User: A tryptophan sits on a strand of my target, an IS200/IS605 family transposase from Chloroflexota, possibly just one domain of it. What does a nanobody need to bind there?

The target sequence is: MPFWRNYYHIVWATKNREPFITPTIEPRLFAYIVRKSAELGAYVYAIDGWTEHTHAVAAIPPHVAVSHWVKTIKGASSHDLNQQGLPSHFAWQRGYGVLTLGQR

The starting nanobody is: EVQLQASGGGFVQPGGSLRLSCAASGATFSNSLIGWFRQAPGKEREFVSAINTGKKEIHYYADSVKGRFTISRDNSKNTVYLQMNSLRAEDTATYYCAWKQRSSSGIIYRYWGQGTQVTVSS

A model of the two together, with the target as the first chain:
Amino acid sequence: MPFWRNYYHIVWATKNREPFITPTIEPRLFAYIVRKSAELGAYVYAIDGWTEHTHAVAAIPPHVAVSHWVKTIKGASSHDLNQQGLPSHFAWQRGYGVLTLGQR
Amino acid sequence: EVQLQASGGGFVQPGGSLRLSCAASGATFSNSLIGWFRQAPGKEREFVSAINTGKKEIHYYADSVKGRFTISRDNSKNTVYLQMNSLRAEDTATYYCAWKQRSSSGIIYRYWGQGTQVTVSS
Repeated sequence: MPFWRNYYHIVWATKNREPFITPTIEPRLFAYIVRKSAELGAYVYAIDGWTEHTHAVAAIPPHVAVSHWVKTIKGASSHDLNQQGLPSHFAWQRGYGVLTLGQR
Repeated sequence: EVQLQASGGGFVQPGGSLRLSCAASGATFSNSLIGWFRQAPGKEREFVSAINTGKKEIHYYADSVKGRFTISRDNSKNTVYLQMNSLRAEDTATYYCAWKQRSSSGIIYRYWGQGTQVTVSS
């Protein structure tokens, strides 16, 4: 069976690992990431994290680079939180970790 | 195996106070975010308060409860408390204890207790 989707475990952190992801904002942040990911044609199987980082298991289609997915998700989510003042200085750290997961 | 027991709900007049308790069995609070969510009929579940039990203890409150509610813990009883003062009709909800724990390997476990009803009658 040919693969036409790739699966990834992606991890990224807040700027300087500041504990910005409070229990107050976490549900909004994760819901936003799931919705924004769907706009790119990706599917988030799992998303979780702590106050200073997020990790997701996602299927990202072959025509979407993982780096583009990450940049889009980080940019859109930080903008959304800052527009809501949650907190007004929310920022992600540059970079991410990725592990490619086999289909089989 | 891991269970959360929430208690302390009841009926109270506006302006009154209640103290909720959340006791854990089957594990101890370490590297944890423990606290409460609440859900009123016809509304989405919303965050109320939590304690981070990591290297620095940090207390979190929803804006709607800041200054009225105080979260605390007693490690000897493996219990987290929510002191709810100056209660209002809009605080009426089922309150759920929630626990998110991070293992040494980075795996995150989530646990929910059964709800306890808080009713603030006008």

Reply: That tryptophan is the target's W50. The site also includes the acidic E26, D48 and E52, the histidines H53 and H55, and a loop carrying P23. Numbering runs sequentially along each chain, not by an antibody scheme. Every structure and outcome here is computed, with no affinity measured. Each variant is compared with the reference, the best design so far.

User: Take these nanobody replacements together: S to R at position 32, L to P at 33, N to G at 52 and R to K at 110. What are they likely to do to binding?

Reply: Likely diminish it, and no reliable pose emerges. In the reference, CDR1's L33 rests on target W50, S32 and CDR2's N52 graze it, and CDR3's R110 forms salt bridges with target E26 and D48. Lysine keeps that charge, and proline may distort CDR1, but the effects can't be separated.

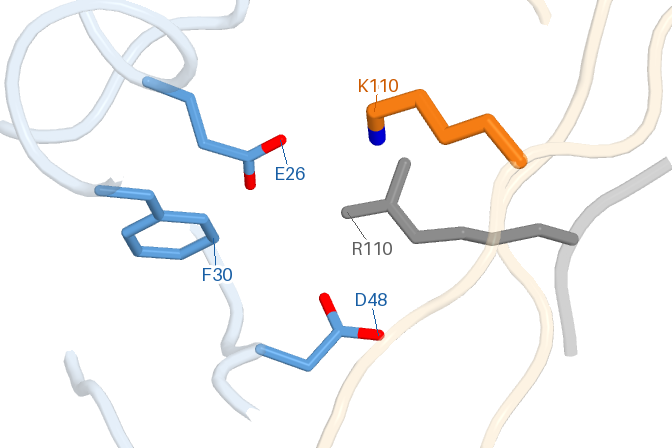
R to K at position 110 near target E26, F30 and D48, overlaid on the reference pose, with the old side chain gray, the new one orange and target residues blue. Here and below, any dashes link polar atoms that lie close in one sampled model; some don't hold up in repeat predictions, and the text doesn't count them.

User: Up, down or flat: how does S to P at position 32 with R to N at 110 affect binding?

Reply: Down, by prediction, with the placement uncertain. Neutral asparagine cannot reproduce R110's salt bridges, while proline restricts the backbone near target W50. Either could be responsible.

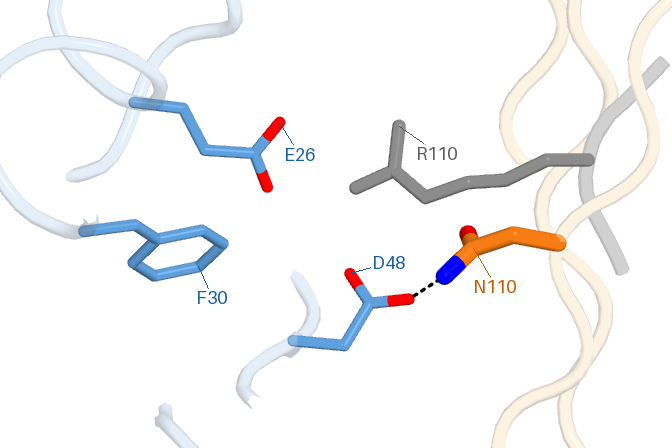
R to N at position 110, with target E26, F30 and D48.

User: Can R to G at position 102 out-bind the reference?

Reply: No, it is predicted to fall short. R102, in CDR3, lies against target W50 and pairs with target E52. Glycine has no side chain for either job and may loosen the loop, which could explain why the model finds no dependable pose.

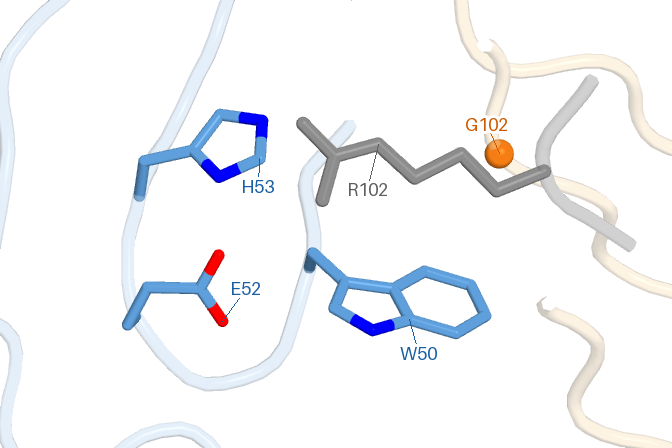
R to G at position 102, with target W50, E52 and H53.

User: What is S to W at position 32 likely to do?

Reply: Likely weaken binding. The serine only brushes target W50, and the tryptophan variant has no convincing pose. So large a ring system may not fit here, though the contacts don't establish that.

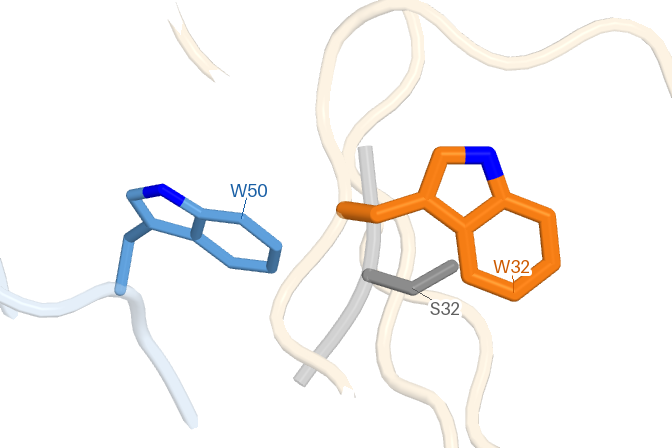
S to W at position 32, with target W50.

User: Up, down or flat for N to G at position 31?

Reply: Flat, in the prediction. This CDR1 position skims target W50 with either residue, so the asparagine side chain seems to contribute little. The nanobody's I108 picks up contact with W50, but the reference stays.

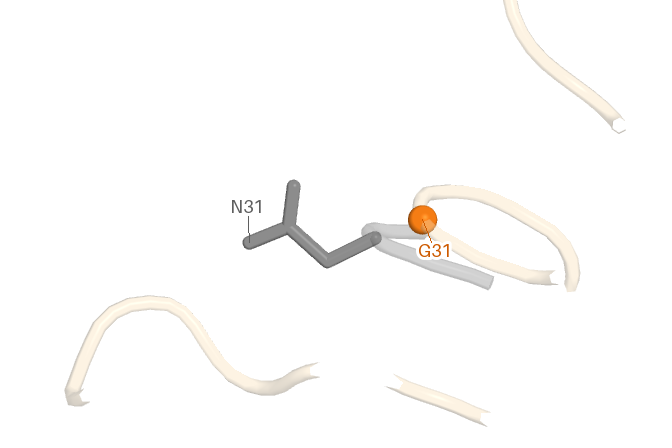
N to G at position 31, with no target residue near enough to draw.

User: Can a variant with S to H at position 32, L to Q at 33, A to G at 50 and N to Q at 52 out-bind the reference?

Reply: Yes, it is predicted to, and it becomes the reference. The contacts don't explain why. H32 still grazes target W50, Q33 rests on it as leucine does, and Q52 stays at the fringe of target W50 and T51. Glycine at the nanobody's position 50, in CDR2, even gives up alanine's contact with target P23. No single replacement can take the credit.

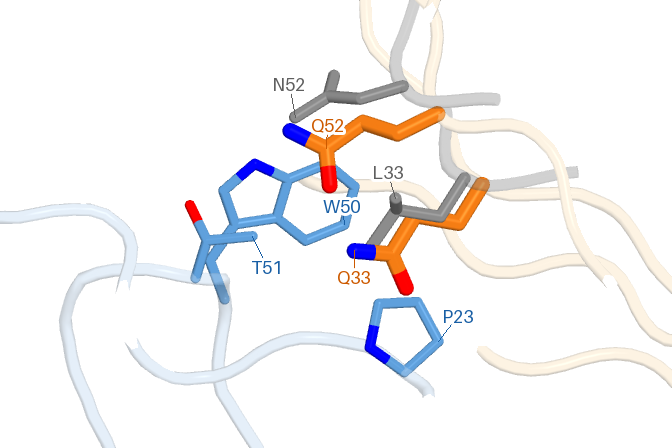
L to Q at position 33 and N to Q at 52, with target P23, W50 and T51.

User: What are R to Q at position 102 and R to S at 110 likely to do together?

Reply: Likely diminish binding greatly, leaving no trustworthy pose. Both replacements remove a positive charge, one facing target E52 and the other E26 and D48. An acidic surface plausibly needs those partners, though their shares are unknown.

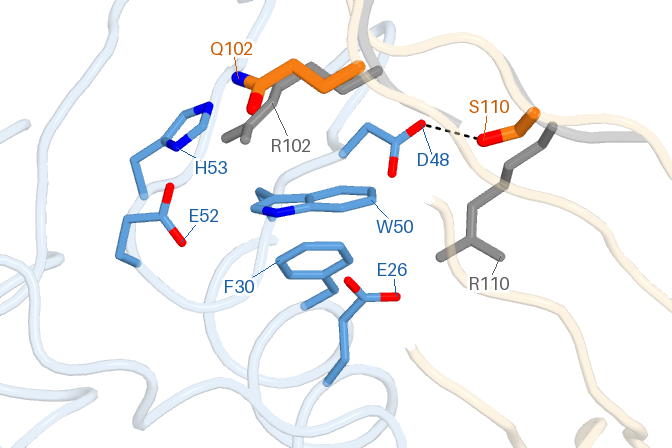
R to Q at position 102 and R to S at 110, with target E26, F30, D48, W50, E52 and H53.

User: Up, down or flat for Q to P at position 33 with K to Y at 100?

Reply: Far down, as modelled, with no settled pose. K100, in CDR3, bridges to target E26 and D48, hydrogen-bonds to the backbone of G49 and lies along W50. Tyrosine is bulky and uncharged, a poor substitute on chemical grounds. Proline may also disturb position 33's contact with W50.

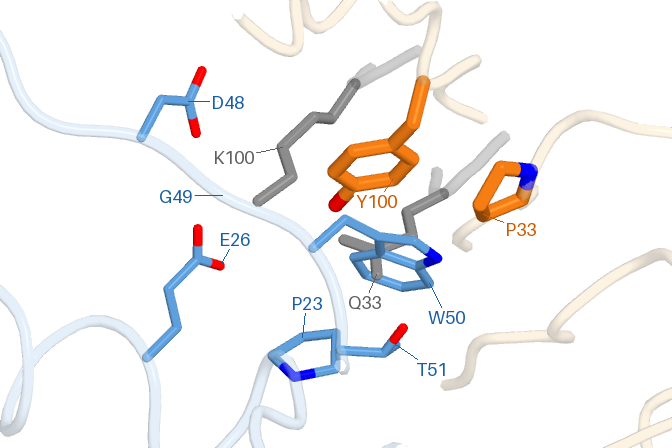
K to Y at position 100 and Q to P at 33, with target P23, E26, D48, G49, W50 and T51.

User: Can N to T at position 31 with I to D at 108 beat the reference?

Reply: No, the prediction is a tie, so neither is kept. T31 makes fuller contact with target W50. In CDR3, I108 sits against target D48, G49 and H55, whereas aspartate keeps only G49 of those and hydrogen-bonds to W50's backbone. The nanobody's I107 meanwhile reaches H55. Gains and losses may cancel.

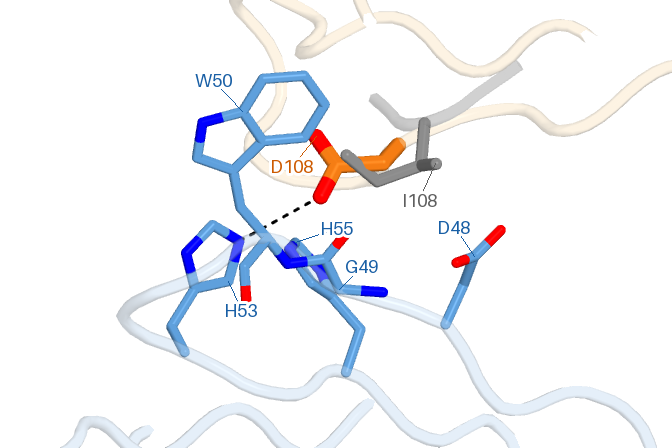
I to D at position 108, with target D48, G49, W50, H53 and H55.

User: What is I to L at position 108 with R to Y at 110 likely to do?

Reply: Likely reduce binding sharply, and the pose becomes uncertain. Leucine stays hydrophobic but changes the shape presented to the target strand, while tyrosine cannot form salt bridges with E26 and D48. The lost charge is the likelier cause, but it isn't isolated.

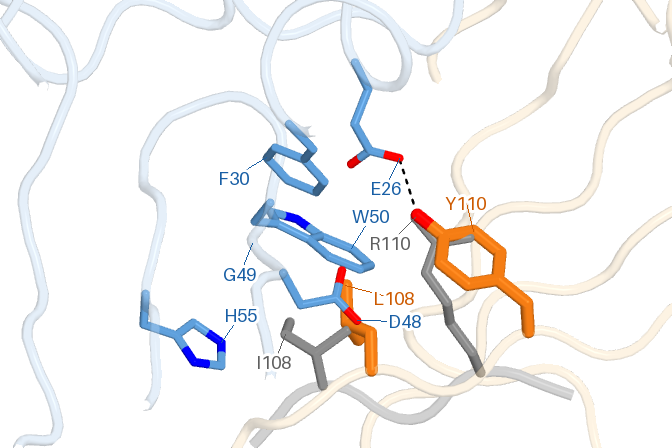
I to L at position 108 and R to Y at 110, with target E26, F30, D48, G49, W50 and H55.

User: Up, down or flat for Q to I at position 52?

Reply: Up, by prediction, making this the new reference. Glutamine hardly reaches target W50 and T51, whereas isoleucine settles against target P23. The nanobody's framework Y60 also gains contact with target T24. A branched hydrocarbon probably suits proline's nonpolar ring, and this replacement earns the credit alone.

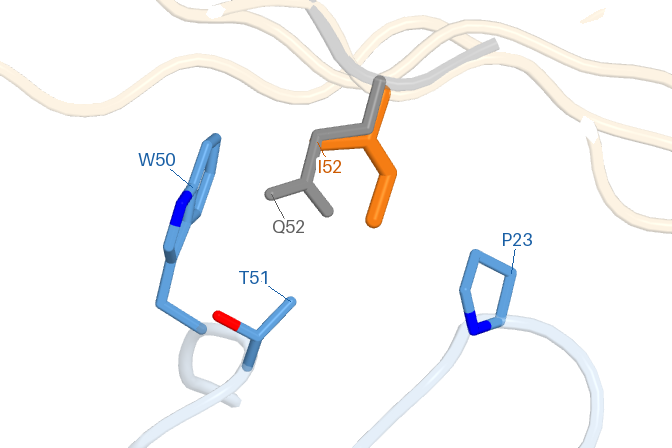
Q to I at position 52, with target P23, W50 and T51.

User: Can N to S at position 31, K to S at 100, I to L at 108 and R to S at 110 together out-bind the reference?

Reply: No, they are expected to fall far short, without a credible pose. Serines at 100 and 110 remove both of the nanobody's salt-bridge partners for target E26 and D48. That probably matters more than the changes at 31, which grazes W50, and 108, which covers the strand.

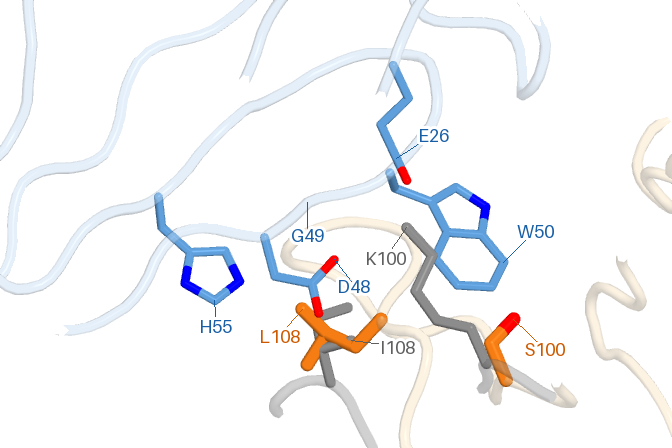
I to L at position 108 and K to S at 100, overlaid on the reference pose, with target E26, D48, G49, W50 and H55.

User: What are G to A at position 50 and I to Q at 108 likely to do?

Reply: Likely enhance binding greatly, and both enter the reference. Alanine restores the contact with target P23. Where isoleucine simply lies against the strand, Q108 hydrogen-bonds to target H53 and G49's backbone, bonds through its own backbone to H55, and still touches W50. The nanobody's G106 adds a backbone hydrogen bond to H53, and I107 meets H55.

There are apparent costs: R110 loses its salt bridge with target D48, and R102 comes near the like-charged target R17. Glutamine's amide, which both donates and accepts hydrogen bonds, seems well suited here, but alanine may share the credit.

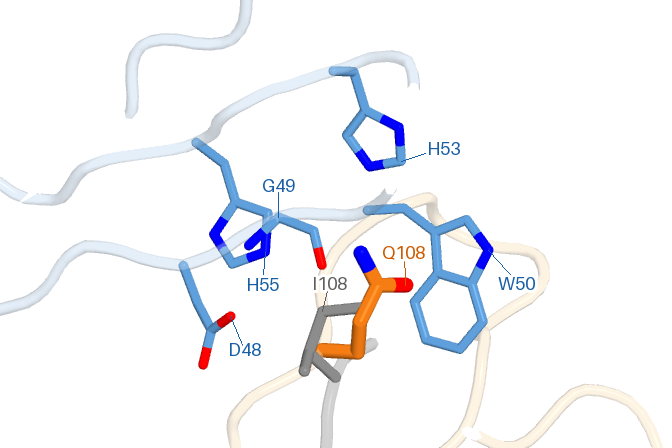
I to Q at position 108, with target D48, G49, W50, H53 and H55.

User: Up, down or flat for K to I at position 100?

Reply: Steeply down, in the prediction, with no reliable pose. Isoleucine might still touch target W50, but it lacks the amine that engages E26, D48 and the G49 backbone. This lone replacement suggests that hydrophobic contact cannot stand in for lysine's reach and charge.

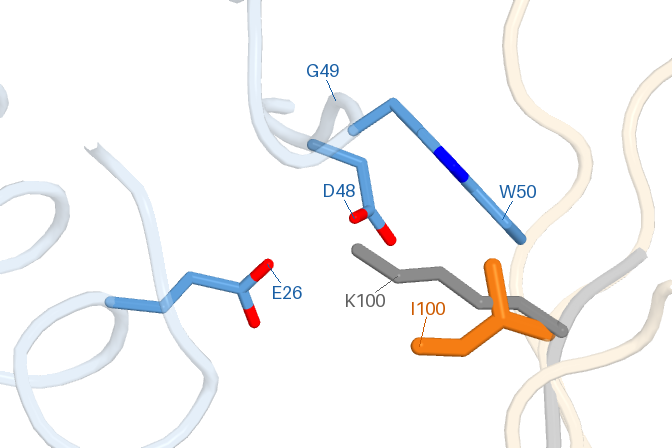
K to I at position 100, overlaid on the reference pose, with target E26, D48, G49 and W50.

User: Can Q to W at position 101 out-bind the reference?

Reply: No, it is predicted to bind far more weakly, and its placement is unresolved. Q101 only skims target W50, so lost contacts don't account for this. A bulky ring between K100 and R102 might disturb the shape of CDR3.

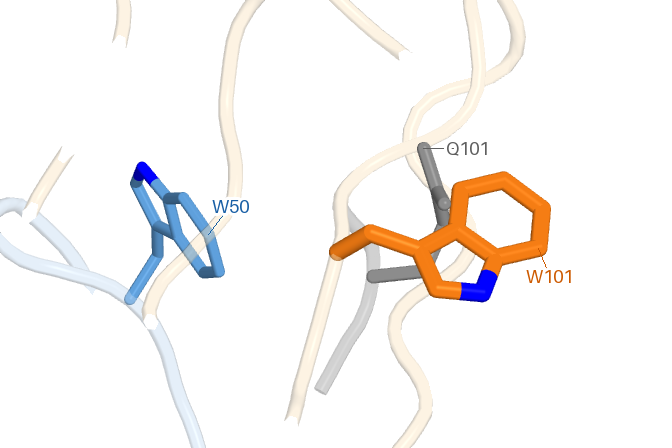
Q to W at position 101, with target W50.

User: What is Y to W at position 109 likely to do?

Reply: Likely nothing, so tyrosine stays. This CDR3 residue lies against target A46, D48 and H55, and tryptophan extends that to I47 and V57. Either ring appears to fit, but broader contact brings no predicted gain.

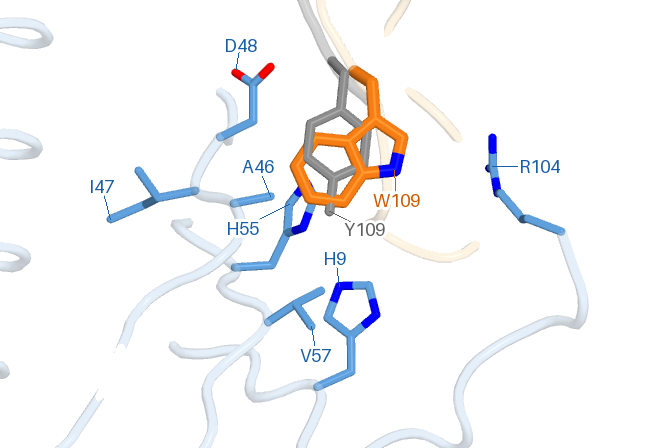
Y to W at position 109, with target H9, A46, I47, D48, H55, V57 and R104.

User: Which design comes out best overall?

Reply: The current reference, which has a confidently modelled interface and is predicted to bind far better than the start. It carries S to H at position 32, L to Q at 33, N to I at 52 and I to Q at 108, with position 50 back to alanine.

Its sequence is: EVQLQASGGGFVQPGGSLRLSCAASGATFSNHQIGWFRQAPGKEREFVSAIITGKKEIHYYADSVKGRFTISRDNSKNTVYLQMNSLRAEDTATYYCAWKQRSSSGIQYRYWGQGTQVTVSS

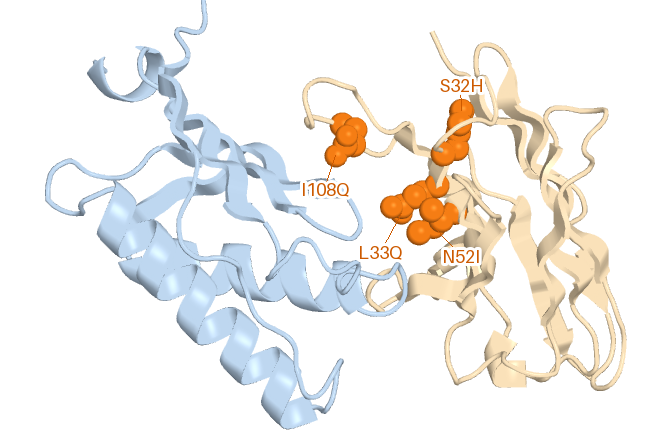
The final complex, with the target pale blue, the nanobody pale orange and side chains that differ from the start as orange spheres.

User: So what does this target want from a binder?

Reply: The predictions favor long, positive CDR3 side chains facing its acids: K100 for E26 and D48, R102 for E52, and R110 for E26. The first two also flank target W50, along with Q33. Single replacements support K100 and R102, while the evidence for R110 comes only from combinations.

They also favor nonpolar contact with target P23, from I52 and probably A50, alongside framework F47 and Y60. Along the target's G49, H53 and H55, they point to a hydrogen-bonding glutamine at 108, with either tyrosine or tryptophan at 109.

They argue against removing the CDR3 positive charges or placing tryptophan at 32 or 101, even though both positions border target W50. Proline at 32 or 33 is also suspect, though it never appears on its own.